Side-chain requirements for a minibinder against a recombinase catalytic domain

The binder covers a largely helical surface of its target, a resolvase/invertase-type recombinase catalytic domain-containing protein from Eubacteriales. Aliphatic and aromatic side chains lie there among polar and charged ones, with loops at the margins. The binder is a helical minibinder of 63 residues.

Target sequence: MDQQKITILYCRLSNEDALDGESNSIANQRSILTKYAAERGFTNIRVLVDDGYTGTNFNRPGVQEGLSLVEQGLVGTWIVKDMSRFGRDYLQVGRYTEIVFPSYDVRFIAVNDGVDSERGDNDFTPFRNLFKNTRHLGGVNC

Starting binder sequence: SGPFFRILMVIFRKARAQGNRRIAELILELLKFQLENEPLSPEDRREVERAIREVEEALRRMQ

The predicted pose of the binder on its target:
């Protein structure tokens, strides 16, 4: 039995944020996520990066590689610095993370938002209160 | 289409088999999001459009 599912550390930086220091911002995300994973004993690490990509859709090669691995059942955990790294439309990001990752037994963690999908919504597992977990995108309470 | 689309359709087919209207509705919203926001080839666009019609038909049967 394969006991070493992949832990994805996913980083993204948009062109709007990247006038200079962009590689340092990805480097900072990577450093934060690598430290987080090491401190908590996550192994089999795969770092995926979308540098210069908007979060308004999923047409990003790093996220597509990660989702392909999820589709194959190879991923145990997906970690981002915050929810906005995964996608900018927090309504759609929330729905995707609430439906897809539980369906494939993927633990989703957004370190700075305090999001960890092992703390699941007890009322309706594929769809939790999306606004409650997306503080970066406007702080709208549900 | 890519893994985003394929994953949604796998989940939709499970939701349809279980009669889970709520999940099918959420899949429909995500497919429409893809159509509206992702640059798709003409072939991929037609594939997503067909999927949307399929999900809409399933939802009509789940009333």

All structures here are computed, and whether a mutation strengthens, weakens or maintains binding is likewise predicted rather than measured. Each step mutates the best design so far, called the parent, and is ranked against it.

In the starting design, the binder's first helix lays P3, F4, I7, L8 and I11 across a patch that includes target L67, Y96, V100 and Y104, while binder R6 forms a salt bridge with target E71. The second helix contributes L26, E29, L30, F33 and N37, and the following loop brings E38 and P39 against target N59.

The first step combines P3→A with F33→H and ranks far lower. In the parent, P3 rests against target Q64, L67 and S68, and F33 against target F58, D89 and Q92. The variant cannot be placed reliably on the target. Both mutations reduce nonpolar surface, but either could be responsible.

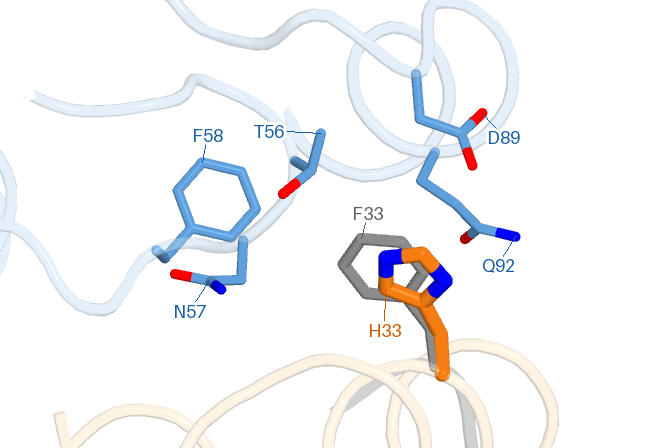
Binder F33→H with target F58, D89 and Q92, showing the old side chain in gray, the new in orange and target residues in blue. Throughout, dashed lines are the polar contacts of just the one model drawn; the text goes by what most predictions agree on, which may be fewer bonds.

I7→E, made alone, ranks far below the parent. The isoleucine lies among target L67, E71, V100 and Y104. Glutamate would bring a negative charge into mostly nonpolar surroundings and close to another carboxylate, which may explain why no dependable binding mode emerges.

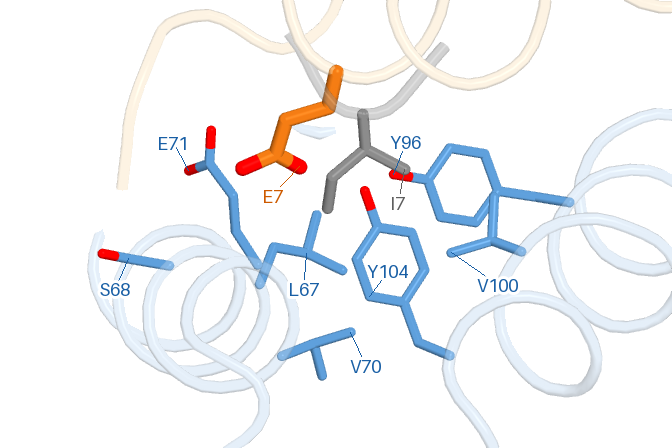
Binder I7→E with target L67, E71, V100 and Y104.

Together, F4→Y, L8→H, E29→D and F33→M give a much lower rank. Binder F4 and L8 both contact target Y96 in the parent, E29 pairs with target R95, and F33 meets target F58. Added polarity and a shorter acid could each disturb this arrangement, but the variant's position is uncertain and the effects cannot be separated.

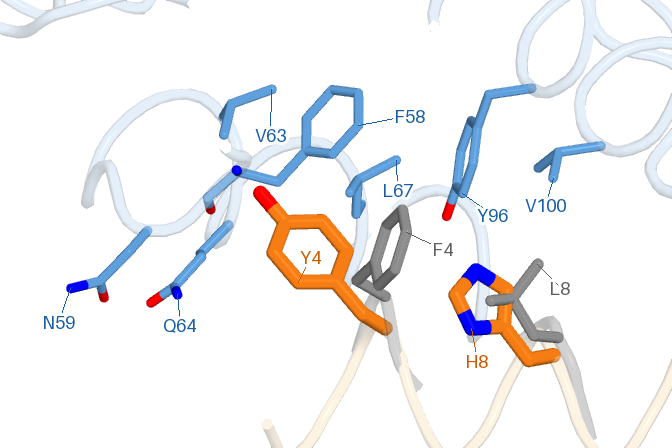
Binder F4→Y and L8→H with target F58, L67 and Y96.

With L26→K, the design ranks far lower. Leucine sits against target I99 and F127, hydrophobic neighbours that would offer little compensation for stripping water from a lysine. That reading is an inference, since the variant has no well-defined pose.

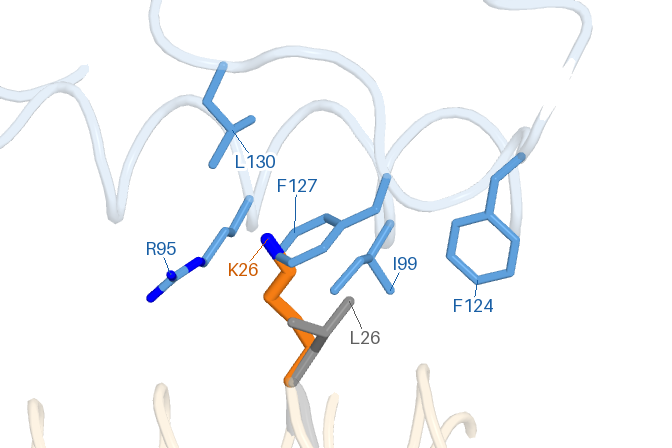
Binder L26→K with target R95, I99 and F127.

I7→K puts the design far below the parent. Lysine could in principle pair with target E71, but the isoleucine it replaces also lies against target L67, V100 and Y104, and the variant finds no convincing placement. Since charges of both signs fare poorly here, the position probably needs a nonpolar side chain.

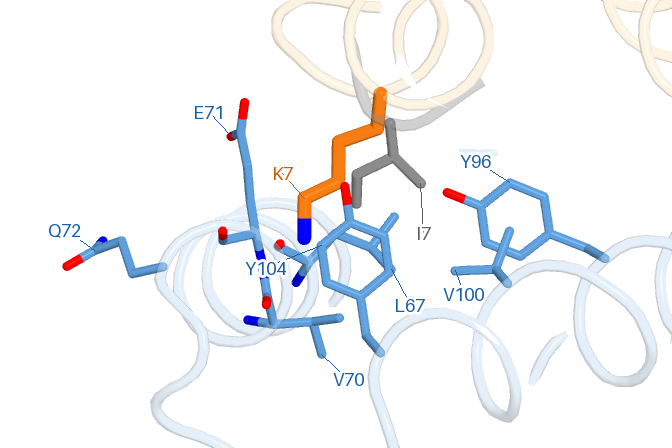
Binder I7→K with target L67, E71, V100 and Y104.

The next step pairs I11→L with Q34→A, and the rank falls sharply. Binder I11 touches target I99, V100, S103 and Y104, whereas Q34 has no lasting partner on the target. Leucine's different branching may fit poorly, although the complex is too uncertain to show this and Q34→A cannot be excluded.

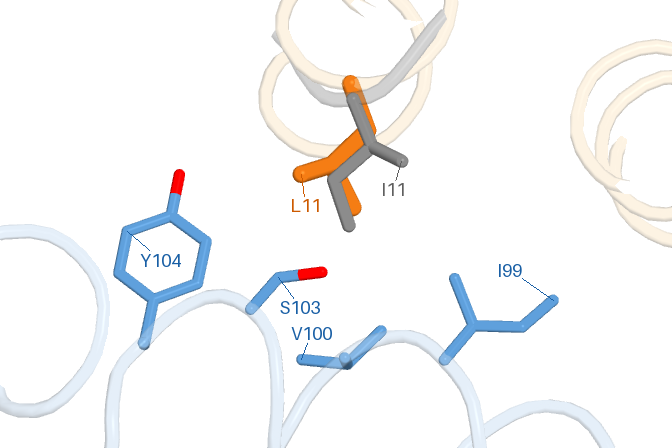
Binder I11→L with target I99, V100, S103 and Y104.

A variant carrying F4→I, R6→V, I7→F and I27→T ranks far lower. Valine cannot keep the salt bridge to target E71, and phenylalanine may crowd the space that I7 fills beside target V100 and Y104. The mutations also remove the ring facing target F58 and Y96 and alter a residue that grazes target I99. No reliable pose distinguishes these possibilities.

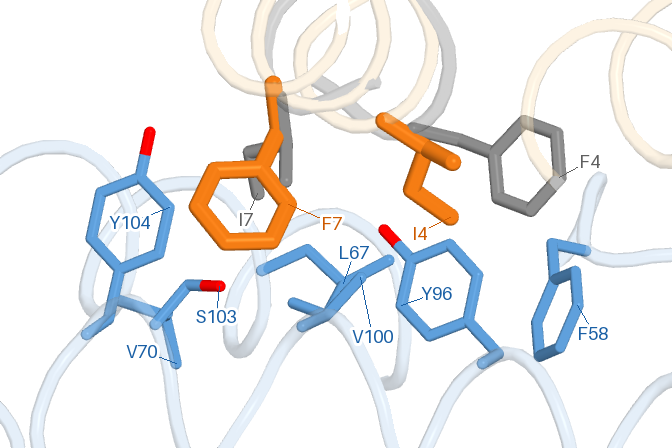
Binder I7→F and F4→I with target F58, L67, Y96 and Y104.

I7→V, L8→K, L26→V and N37→D likewise leave the design far below the parent. The valines shorten nonpolar contact residues, lysine brings charge to a position facing target Y96, and aspartate replaces a residue whose backbone hydrogen-bonds to target N57. How this variant would sit is unresolved.

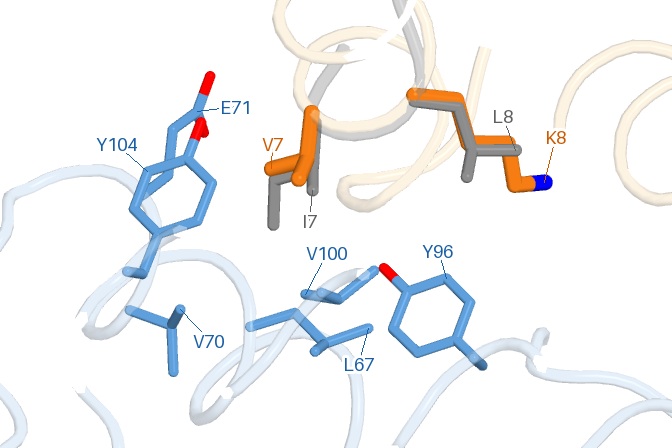
Binder I7→V and L8→K with target L67, Y96, V100 and Y104.

Introducing P3→R, I7→E, L26→Y and L30→Y lowers the rank greatly. I7→E, already damaging alone, may suffice to explain the lack of a credible complex. The other mutations add bulk where the parent meets target Q64, I99 and Q92, with unknown individual effects.

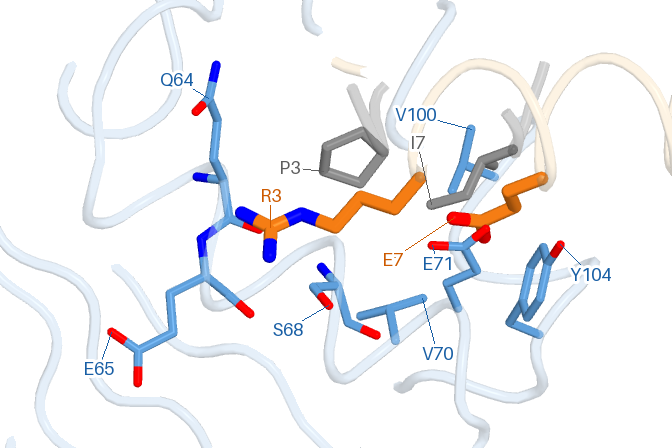
Binder I7→E and P3→R with target Q64, S68, E71 and Y104.

The combination of F4→W and L30→R ranks much lower. Tryptophan enlarges the ring beside target F58 and Y96, while arginine replaces a nonpolar contact with target Q92. Crowding and misplaced charge are both plausible, but the modelled placement is too doubtful to confirm either. The starting design is still the parent.

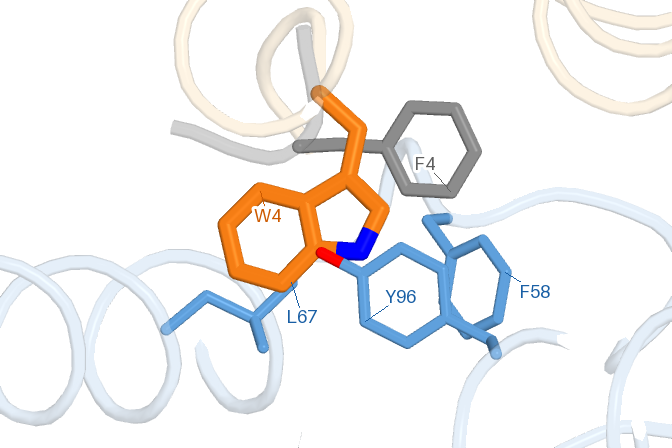
Binder F4→W with target F58, L67 and Y96.

A variant carrying F4→I, I23→E, L30→F and E36→R ranks higher and becomes the parent. The binder shifts, and where L30 touched target Q92, F30 lies against target R95, Y96 and V100, a setting suited to a broad nonpolar ring. Binder I4 keeps target Y96 but loses F58, binder E23 newly brushes target S103 and C142, and position 36 still has no steady contact. Binder E38 gains packing against target F58 and a hydrogen bond to the N59 backbone, while binder I7, I11 and L26 lose target L67, V100 and F127, respectively. F30 is an appealing explanation, but this step does not isolate it.

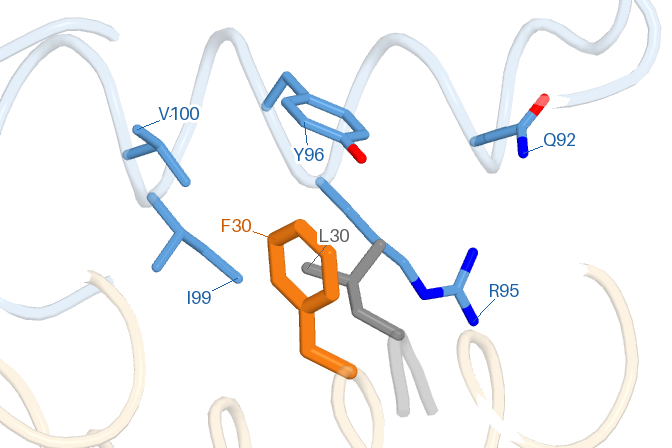
Binder L30→F with target Q92, R95, Y96 and V100.

With L26→A and A51→G, the design ranks far higher, and both mutations are carried forward. Alanine only grazes target I99, against which leucine was packed, and position 51, in the third helix, has no steady target contact before or after. The contacts do not explain so large a gain. A small, uncharged residue at 26 may let the shifted binder settle, though G51 could also contribute.

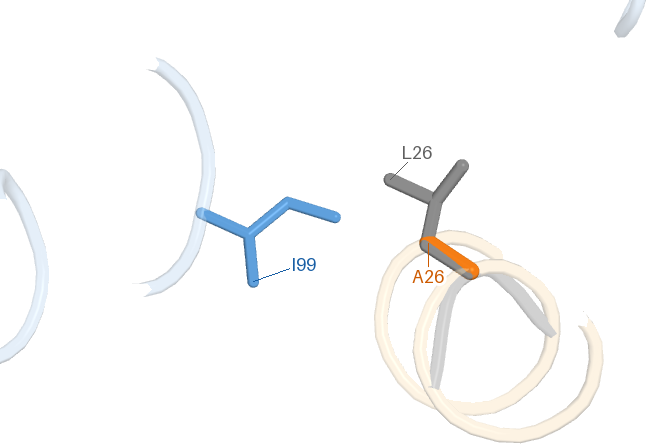
Binder L26→A with target I99.

E38→Q ranks far below this parent. The glutamate lies against target N57 and F58 and hydrogen-bonds to target Q92 and the backbone of F58 and N59. Glutamine is similar in size, yet yields no trustworthy pose. The site probably depends on the carboxylate, a stronger acceptor for backbone NH groups than a neutral amide.

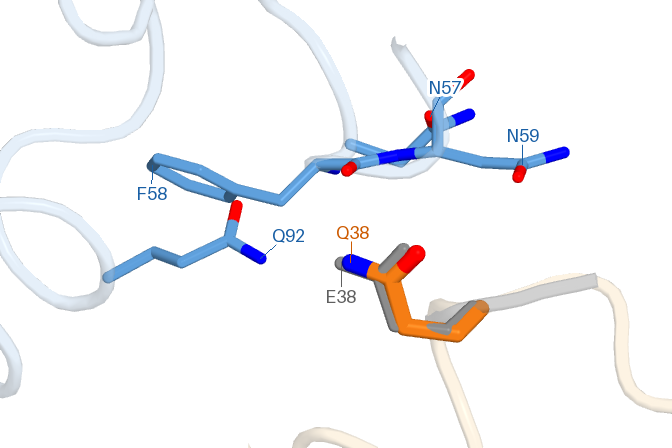
Binder E38→Q with target N57, F58, N59 and Q92.

V10→T raises the rank and is retained. Both side chains make only glancing contact with target Y104, while elsewhere binder Q34 gains a hydrogen bond to target Q92. A hydroxyl may suit this peripheral position better than a methyl group, but any link to the new bond would be indirect.

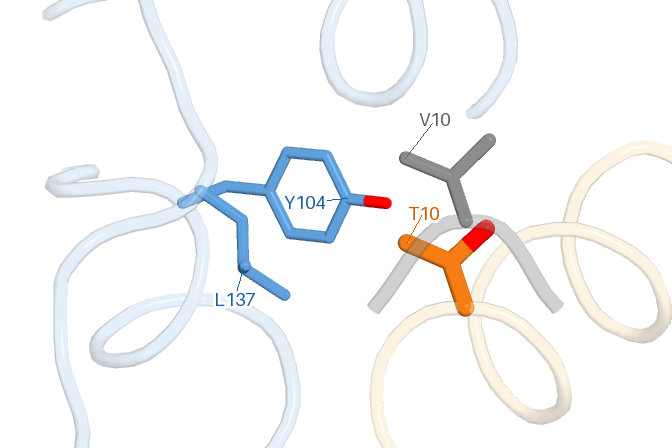
Binder V10→T with target Y104 and L137.

The next step pairs F30→L with F33→H and ranks lower. Leucine keeps target R95 and Y96 but exchanges V100 for Q92. Histidine preserves the contact with target Q92 and adds a hydrogen bond to D89. The first helix also rearranges its contacts, with I4 losing target Y96 and I7 losing target V100 as both gain L67. The new hydrogen bond apparently fails to offset the altered packing, though neither mutation can be blamed alone.

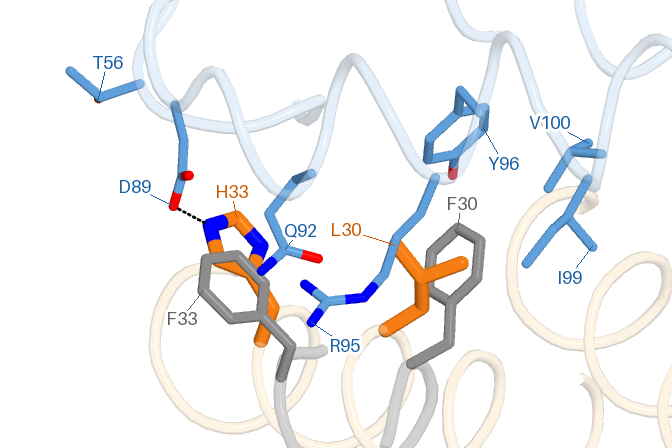
Binder F30→L and F33→H with target D89, Q92, R95 and Y96.

Together, L8→F, I11→L, A26→D and P39→D give a far lower rank. In a shifted pose, F8 reaches target R95, Y96 and V100, where L8 only skimmed V100, and D26 replaces alanine's light contacts with a salt bridge to target R95. However, L11 leaves target S103 and Y104 for V100, D39 gives up most of proline's contact with target N57 and N59, and binder I4 and F30 both lose target Y96. The added interactions seem to displace more valuable ones.

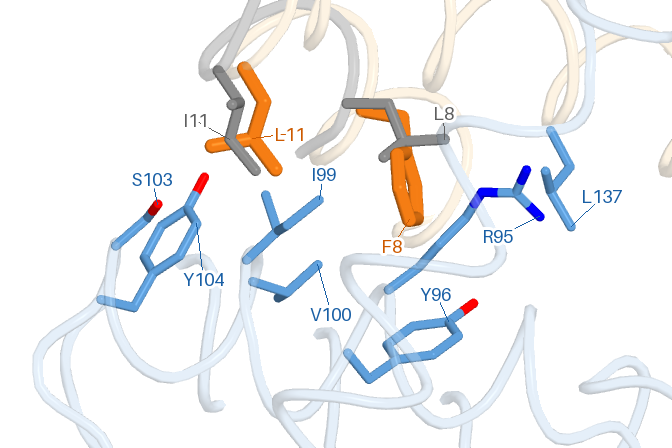
Binder I11→L and L8→F with target R95, Y96, V100 and Y104.

A variant with P3→I, R6→W, L8→V and F33→Y ranks much lower. It gives up the proline against target Q64, L67 and S68 and the charge paired with target E71, and alters side chains beside target V100 and Q92. With its placement uncertain, the cause remains open.

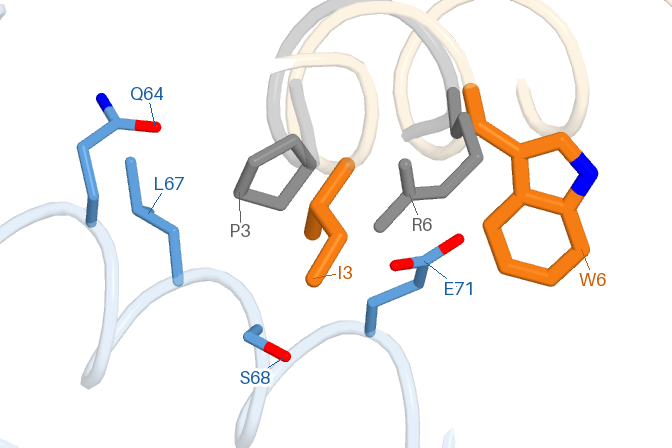
Binder P3→I and R6→W with target Q64, L67, S68 and E71.

K14→A ranks far below the parent. Neither side chain holds a steady contact with the target. Binder Q34 loses its hydrogen bond to target Q92 and binder I7 regains target L67, but these changes hardly explain the size of the drop. An electrostatic or structural role for the lysine is possible.

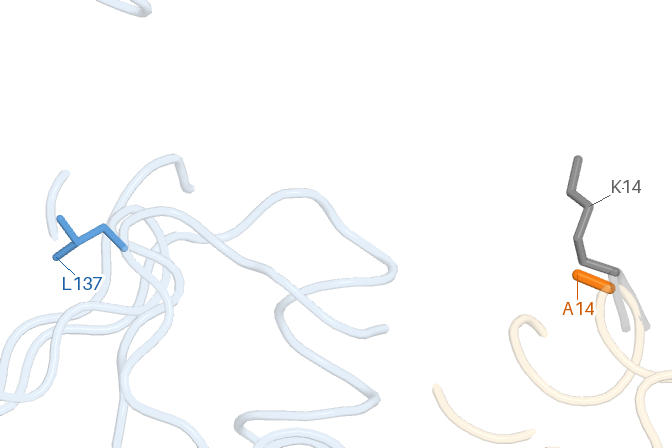
Binder K14→A with target L137.

The best design overall is therefore the parent established by V10→T. It carries F4→I, V10→T, I23→E, L26→A, L30→F, E36→R and A51→G, ranks far higher than the starting design, and has a confidently predicted interface.

Final binder sequence: SGPIFRILMTIFRKARAQGNRREAEAILEFLKFQLRNEPLSPEDRREVERGIREVEEALRRMQ

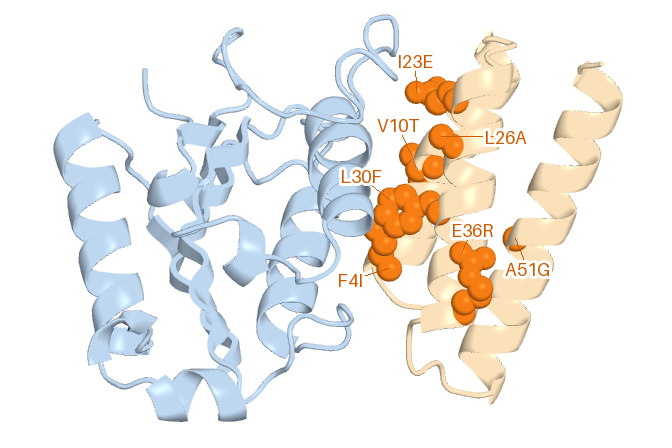
The final complex, with the target in pale blue, the binder in pale orange and side chains that differ from the start as orange spheres.

Against this target, the predictions favor a closely fitted nonpolar face on the first helix: P3 against target Q64, L67 and S68, I4 against Y96, I7 against V100 and Y104, and I11 against S103 and Y104. On the second helix they favor phenylalanine at 30, facing target R95, Y96 and V100, phenylalanine at 33, facing target Q92, and a small neutral residue at 26. Most of these preferences rest on combined mutations and are correspondingly tentative.

Around that core, the favored design places polar groups beside specific partners. The best supported is glutamate at 38, which engages the backbone of target F58 and N59, with binder P39 packed alongside. Binder R6 pairs with target E71, Q34 hydrogen-bonds to target Q92, and R22 and E23 reach the target loop bearing L130, F131 and T134. The predictions also favor threonine at 10 and lysine at 14, despite their scant contact. They argue against either charge at 7, lysine at 26, a neutral amide at 38, and combinations that add new contacts at the expense of the packing around target Y96 and Y104.